Biochemist: The target is acyl-coenzyme A thioesterase THEM4: MCFCCGPRNPVGLKLTFETLPDGRMRTYWTPRPEHQGFKEIVHGGLVATLMDEVMIRLLHALGIRAVTAELSTRFLRPLRTGKRYRFESRLLEDKGRVVTAEAEGFDEESGERVARGSAKCVRVRGPSAS

The starting antibody Fv, numbered sequentially along each chain, is: VH: EVQLQESGPSLVKPSQTLSLTCSVTGDPTSSGYWSWIRKFPGNKLEYMGYIESNGDTLYHPSLKSRISITRDTSKNQHYLQLSSVTTEDTATYYCANIGKGYWGEGTLVTVSA VL: DIVLTQSPATLSVTPGDSVSLSCRASQSVIVILHWYQQKSHESPRLLIKYARQLDSGIPSRFSGSGSGTDFTLSINSVETEDFGMYFCQQLKDAIHTFGGGTKLEIK

Predicted starting complex, target first:
Amino acid sequence: MCFCCGPRNPVGLKLTFETLPDGRMRTYWTPRPEHQGFKEIVHGGLVATLMDEVMIRLLHALGIRAVTAELSTRFLRPLRTGKRYRFESRLLEDKGRVVTAEAEGFDEESGERVARGSAKCVRVRGPSAS
Amino acid sequence: EVQLQESGPSLVKPSQTLSLTCSVTGDPTSSGYWSWIRKFPGNKLEYMGYIESNGDTLYHPSLKSRISITRDTSKNQHYLQLSSVTTEDTATYYCANIGKGYWGEGTLVTVSA
Amino acid sequence: DIVLTQSPATLSVTPGDSVSLSCRASQSVIVILHWYQQKSHESPRLLIKYARQLDSGIPSRFSGSGSGTDFTLSINSVETEDFGMYFCQQLKDAIHTFGGGTKLEIK
């Protein structure tokens, strides 16, 4: 029932993710009209959600259990509902407790970068173990 | 079962262009990087470059002036061209899909006058 | 280029021994490091991806560990089919490089 990727979440984005051999993660998103903040312009908070999700899903796919402690998103161009966007993330640093990643969003048709950002993620312990 | 097979000449003269074909058969779940790797005498592996499904390429800088990797999706084939070869290019050449862990059997190419 | 240094160059063991093979990177590759096996007259075979994830069909006696610059491939109780060459590969940098290999041979 995840908002971003859960196939059964009726209000979810239903994103699917691909881990590339070089350790990047990629997803595609075509925002629907209900995702707008201004008419035809995607809500900035949802863009930040895409950025966060593609970074945290990368960490988890690579076996790094972490949660986002700090998210930075820079909006370079407005995203439009109905257009297809590609979001990619990669690891930046692993300092033990803190792992950082970066992400970019692109208009898939024009190739133009529409967003960029980074996250500081903090490793979490698994269930209590000896 | 995905199978990759290299084909092309086993002997190439210096200064000529080495041309190899990678043919892919079987279940073609084809995401990832379609790569060319070579193994020199003495077991040294060199990653030559790749082509993605969208056509983007990346080449090893030392080869960038001499290498071309292309594809023909209708034939499910990828191609390596390496120009201006010397005896230093003698190696076993592999095609591979690194993301899926598939490698061809390799083909030995000898560069000799 | 990120240089991968594998050690030892050759490791001679008796079947049943447990062994560890080292791969050290000249700069951090985080966990973007893969391990391959290549036996005589065969193509390389992916064993471990992303430092520690067994590829499908790989026996559980193989395991990978490490992050950053220091990585280890471990084989618990070596079997006769395990002798051959082992390579690490990093894909963190755009120029994907391999280590020089470790030969695992019968004592």

Structural biologist: All structures and effects here are predicted by computation, and none has been measured in an experiment.

Biochemist: What happens with VL Leu91Tyr and VL His96Trp?

Structural biologist: The leucine rests on target Pro21 and Asp22, and the histidine grazes Asp22. Predicted binding is greatly reduced. The replacements make similar contacts, while VH Tyr33 gains a hydrogen bond to target Glu18 and VH Glu52 comes near that same acid. The larger rings may shift the antibody into charge repulsion.

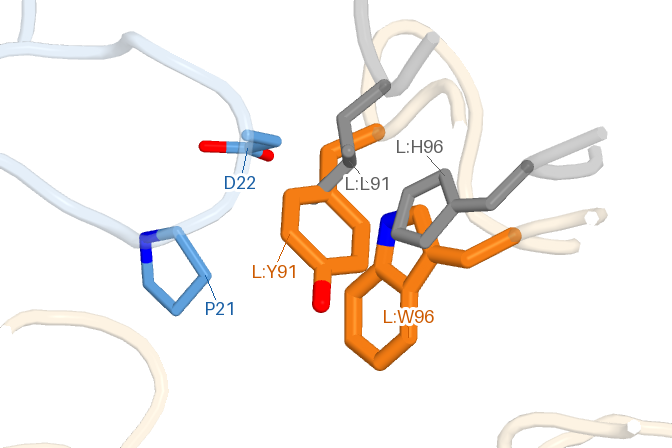
VL Leu91Tyr and His96Trp, with old side chains gray, new ones orange, and target Pro21 and Asp22 blue. Each close-up shows one of several predicted models, with close polar atoms joined by dashes; the text counts only contacts that most of the models share.

Biochemist: How about VH Gly32Glu with VL Ile32Val and Leu91Arg?

Structural biologist: The glycine skims target Glu18, the isoleucine contacts target Asp22 and Leu62, and the leucine meets Pro21 and Asp22. Predicted affinity falls sharply. The mutant cannot be placed reliably on the target, so its contacts offer no explanation.

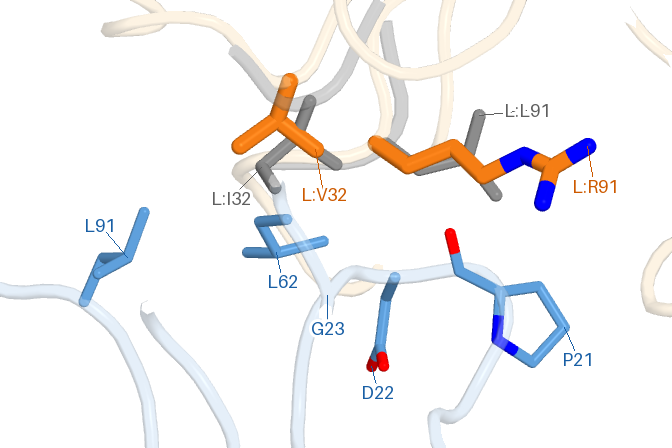
VL Leu91Arg and Ile32Val overlaid on the parent pose, near target Pro21, Asp22 and Leu62.

Biochemist: And VH Gly32Ala and Tyr33Leu with VL Leu91Val?

Structural biologist: Besides those glycine and leucine contacts, VH Tyr33 lies against target Pro21 and Asp22 and hydrogen-bonds to Asp22 and Arg24. Predicted binding is essentially unchanged, and the parent sequence stays. VH Leu33 keeps the packing without the hydrogen bonds, VL Val91 retains Asp22, and the alanine makes no lasting contact. Those hydrogen bonds may be dispensable.

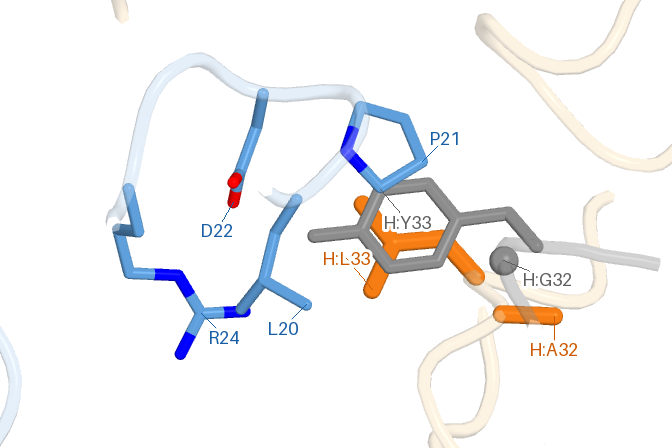
VH Tyr33Leu and Gly32Ala with target Pro21, Asp22 and Arg24.

Biochemist: What does VL Ile30Tyr do alone?

Structural biologist: This CDR-L1 isoleucine lies along a target strand at Leu91, Glu93 and Asp94. The mutation is computed to be strongly unfavorable. Tyrosine loses Glu93, although VH Ile98 now reaches target Pro21. A large, flat ring probably fits this strand less well.

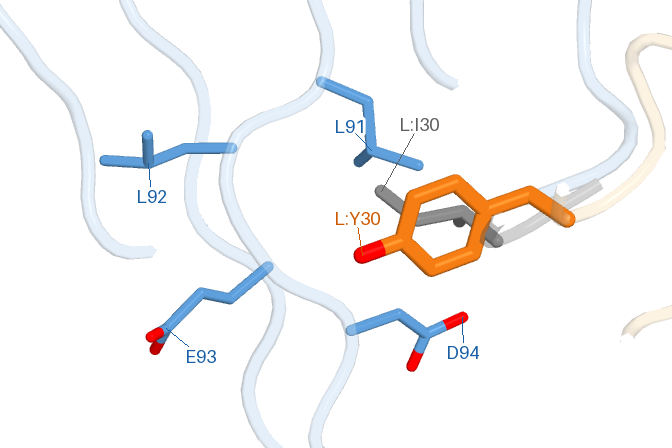
VL Ile30Tyr beside target Leu91 through Asp94.

Biochemist: What about VH Tyr33Phe and Gly99Val with VL Ala94Ser?

Structural biologist: The tyrosine packs and hydrogen-bonds around target Asp22, the CDR-H3 glycine just brushes target Pro21, and the alanine has no stable contact. This mutant is predicted to bind better and becomes the parent sequence. VH Phe33 covers target Glu18, Leu20 and Pro21, VH Val99 meets Thr19 and Pro21, and the serine remains unengaged. VL Gln53 gains target Gly63, while VL Val31 and Leu91 lose packing against target Leu62 and Asp22, respectively. Nonpolar enclosure of the proline plausibly helps, but no single mutation can be credited.

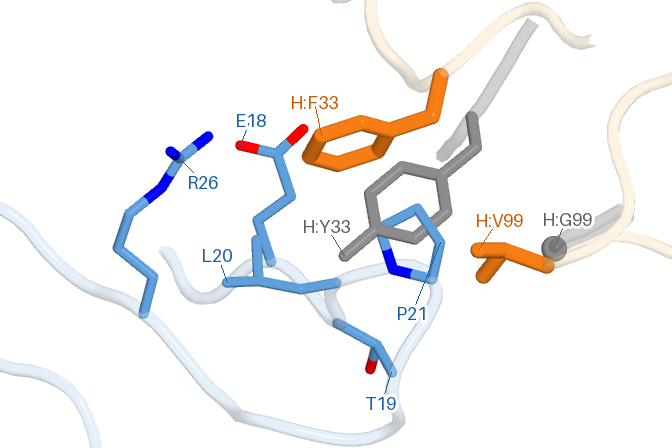
VH Tyr33Phe and Gly99Val near target Glu18 through Pro21, with the old binder overlaid on the new pose.

Biochemist: How do VH Glu52His and VL Tyr50Asn fare?

Structural biologist: The glutamate forms a salt bridge with target Arg26 but sits near Glu18, and the tyrosine leans on target Leu62. Predicted affinity holds about level, so neither mutation is kept. Histidine hydrogen-bonds to both Glu18 and Arg26, and asparagine still contacts Leu62. However, VL Ile32 loses Leu62 and VL Gln53 loses its hydrogen bonds to the target backbone, so gains and losses may cancel.

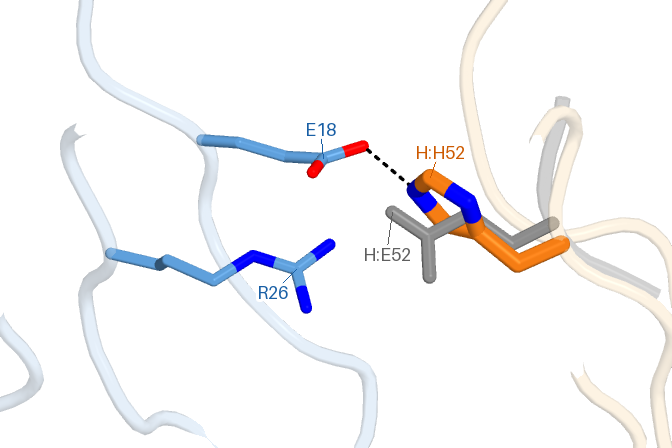
VH Glu52His with target Glu18 and Arg26.

Biochemist: And VL Asp93Thr?

Structural biologist: This CDR-L3 aspartate has no persistent target contact. Predicted binding is improved, and the mutation joins the parent sequence. Threonine only grazes target Asp22, while VL Ile32 and Gln53 lose contacts around target Leu62. The contacts don't explain the gain, though removing a negative charge near Asp22 might ease repulsion.

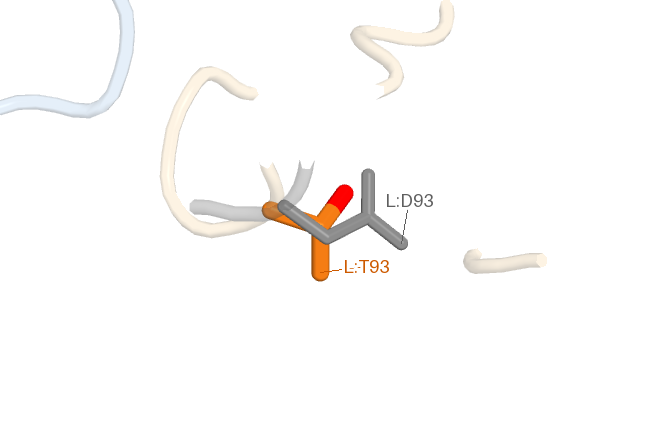
VL Asp93Thr, with no target residue near enough to draw.

Biochemist: What follows from VL Ile30Leu and Leu91Asn?

Structural biologist: VL Ile30 now spans target Leu91 through Asp94, while VL Leu91 lightly touches target Pro21 through Gly23. The pair is predicted to impair binding. Asparagine hydrogen-bonds to the Pro21 backbone, but VL Leu30 keeps only target Leu91, and VL Arg52 loses its salt bridge to target Asp94. Losses along the strand probably outweigh the gains.

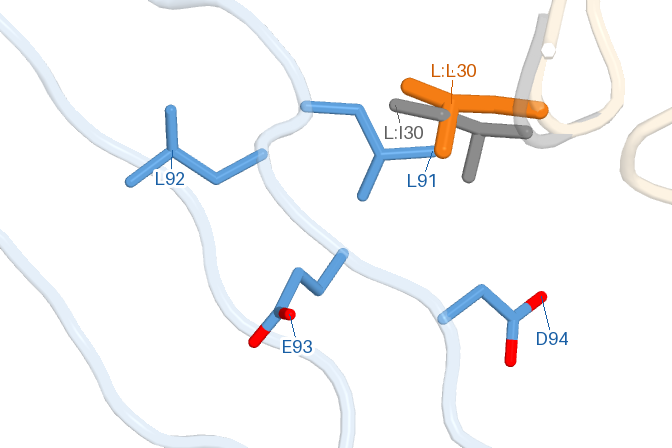
VL Ile30Leu against target Leu91 through Asp94.

Biochemist: What about VL Ile30Val with VH Ser31Asn?

Structural biologist: The isoleucine covers that same strand, and the serine skims target Glu18. Predicted affinity falls. Asparagine remains peripheral, valine reaches only target Leu91 and Glu93, and VL His96 loses its hydrogen bond to the target Pro21 backbone. Valine may be too short, though its effect isn't isolated.

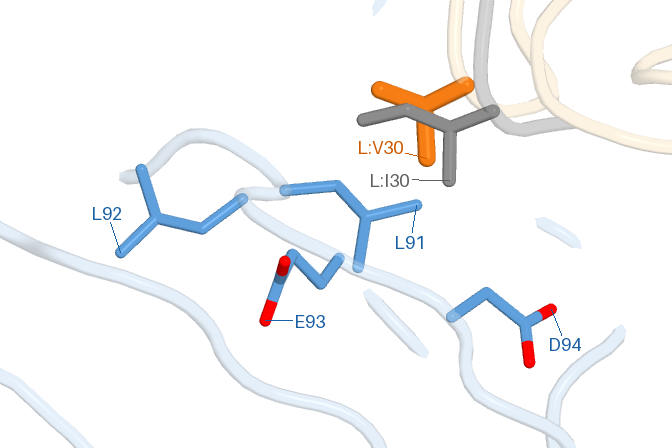
VL Ile30Val alongside target Leu91 through Asp94.

Biochemist: And VL Ile30Lys with VL Tyr50Trp?

Structural biologist: The isoleucine again starts on the strand, and the tyrosine contacts target Ala61 and Leu62 in a helix. The mutant is predicted to bind worse. Tryptophan reaches target Thr19, Gly23 and Leu62 and hydrogen-bonds to the Ala61 backbone. Lysine bonds to the strand's backbone but packs only against target Leu91 and approaches Arg90. That repulsion may contribute, as may the loss of the VL His96 hydrogen bond.

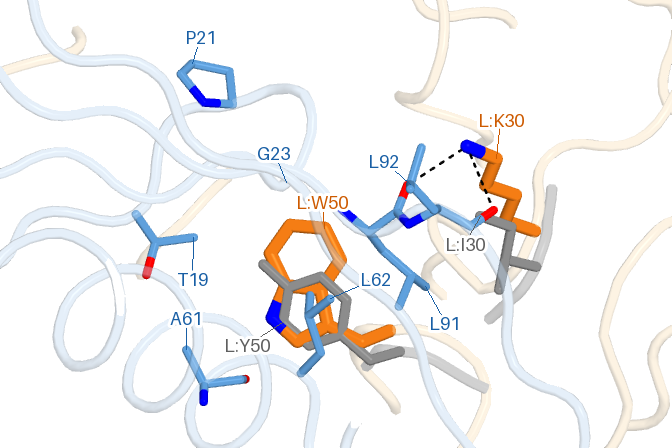
VL Tyr50Trp and Ile30Lys with target Thr19, Ala61, Leu62, Leu91 and Leu92.

Biochemist: What does VL His96Ile do?

Structural biologist: The histidine sits against target Pro21 and hydrogen-bonds to its backbone. The mutation is computed to be unfavorable. Isoleucine preserves the packing, but its side chain cannot form that bond, and the VL Arg52 salt bridge also disappears. Both polar losses could matter.

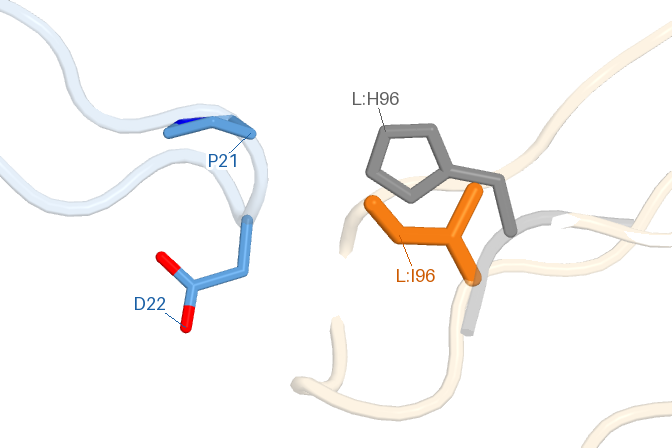
VL His96Ile near target Pro21 and Asp22.

Biochemist: How about VH Phe33Val with VL Gln53Thr and His96Leu?

Structural biologist: The phenylalanine covers target Leu20 and Pro21, the glutamine brushes target Ala61 through Gly63, and the histidine holds Pro21. Predicted binding is reduced by a large margin. Valine keeps only Pro21, threonine has no lasting contact, and leucine scarcely reaches the proline. Thinner packing there probably compounds the loss of the histidine's hydrogen bond and the VL Arg52 salt bridge.

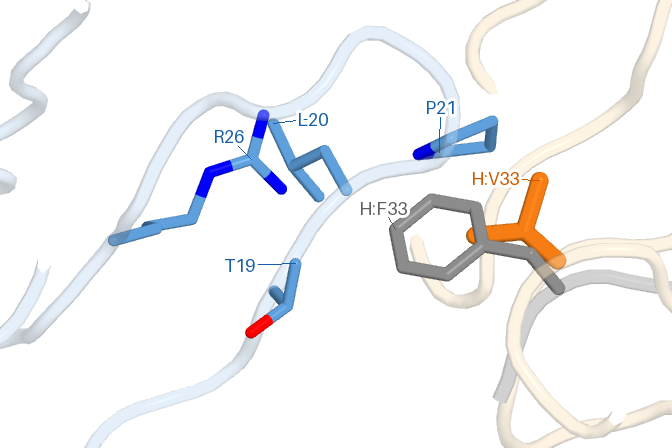
VH Phe33Val with target Thr19, Leu20, Pro21 and Arg26.

Biochemist: What happens with VH Tyr50Trp and Glu52Trp plus VL Val31Arg?

Structural biologist: The tyrosine contacts target Pro21, the glutamate pairs with target Arg26, and the valine rests on target Asp94. This mutant is predicted to bind far worse. No dependable binding orientation emerges, so crowding by the larger side chains is only a guess.

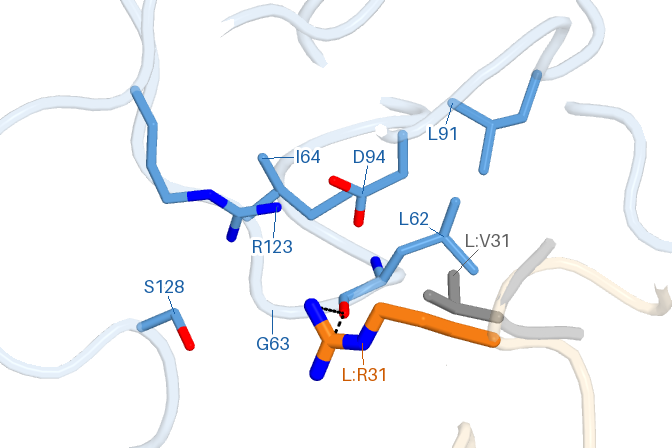
VL Val31Arg overlaid on the parent pose, near target Ile64, Leu91, Asp94 and Arg123.

Biochemist: And VL His96Met?

Structural biologist: Histidine supplies both packing and a backbone hydrogen bond at target Pro21. With methionine, predicted affinity falls. Like isoleucine, it keeps the packing while that bond and the VL Arg52 salt bridge vanish, suggesting that nonpolar contact alone is insufficient here.

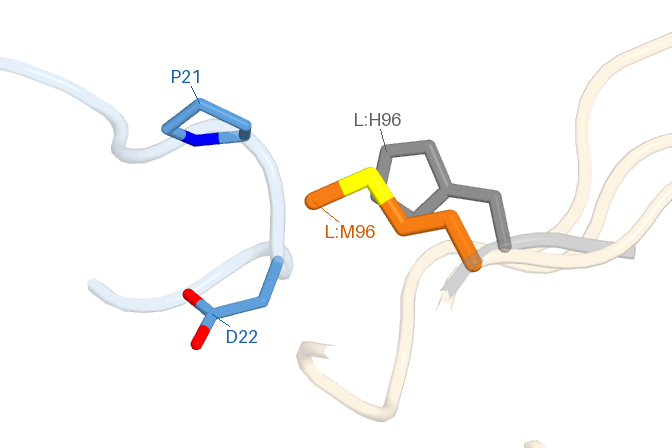
VL His96Met beside target Pro21 and Asp22.

Biochemist: What about VH Ile98Pro with VL Val31Ile?

Structural biologist: VH Ile98 has no consistent contact, and the valine meets target Asp94. The pair is predicted to improve binding and is carried forward. The new proline nestles against target Pro21, while VL Ile31 reaches target Ile64 and Leu91 as well as Asp94. VH Val99 gains target Leu20, and VL Ile32 regains target Leu62. Fuller hydrophobic packing at both patches is the likely reason, though the two contributions cannot be separated.

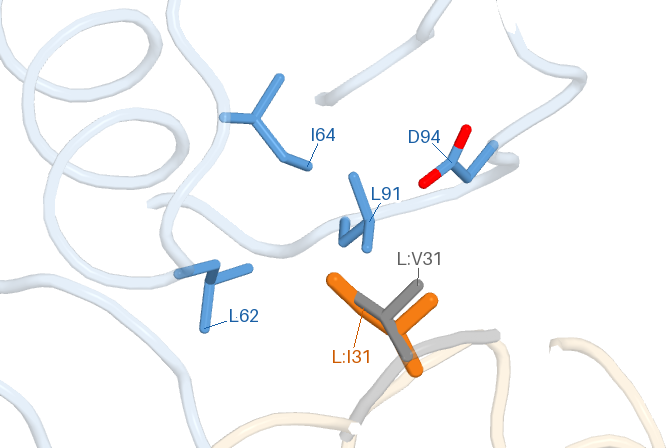
VL Val31Ile among target Leu62, Ile64, Leu91 and Asp94.

Biochemist: Which design is best overall?

Structural biologist: That mutant, which is predicted to bind far better than the starting antibody. It carries VH Tyr33Phe, Ile98Pro and Gly99Val, and VL Val31Ile, Asp93Thr and Ala94Ser: VH: EVQLQESGPSLVKPSQTLSLTCSVTGDPTSSGFWSWIRKFPGNKLEYMGYIESNGDTLYHPSLKSRISITRDTSKNQHYLQLSSVTTEDTATYYCANPVKGYWGEGTLVTVSA VL: DIVLTQSPATLSVTPGDSVSLSCRASQSVIIILHWYQQKSHESPRLLIKYARQLDSGIPSRFSGSGSGTDFTLSINSVETEDFGMYFCQQLKTSIHTFGGGTKLEIK

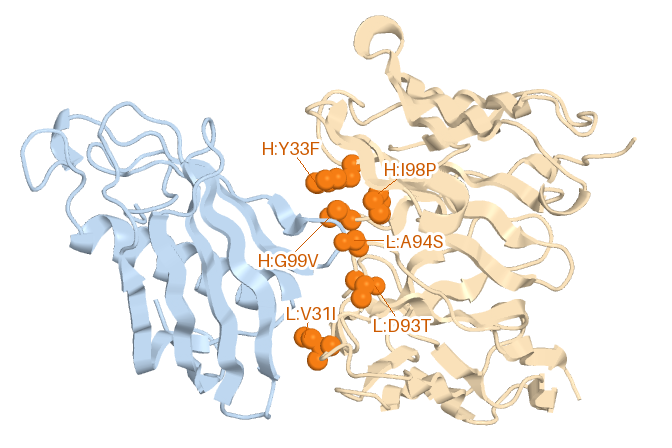
The final complex, with the target pale blue, the binder pale orange, and side chains that differ from the start as orange spheres.

Biochemist: What does this target want from a binder?

Structural biologist: The predictions favor surrounding target Pro21 and its adjoining strand with aromatic rings at VH Phe33 and Tyr50 and compact nonpolar residues at VH Pro98 and Val99. VL His96 adds a hydrogen bond to the target backbone. At the patch formed by target Leu62, Ile64 and Leu91 through Asp94, they favor branched hydrophobic side chains at VL Ile30, Ile31 and Ile32, supported by VL Tyr50. Salt bridges link VH Glu52 to target Arg26 and VL Arg52 to target Asp94, although each also lies near a like charge. Neutral threonine is preferred to aspartate at VL position 93.

The predictions argue against replacing VL Ile30 or giving up the VL His96 hydrogen bond. Bulky residues at VL positions 31 and 91 or VH position 52 also look risky, though that evidence comes only from combined mutations.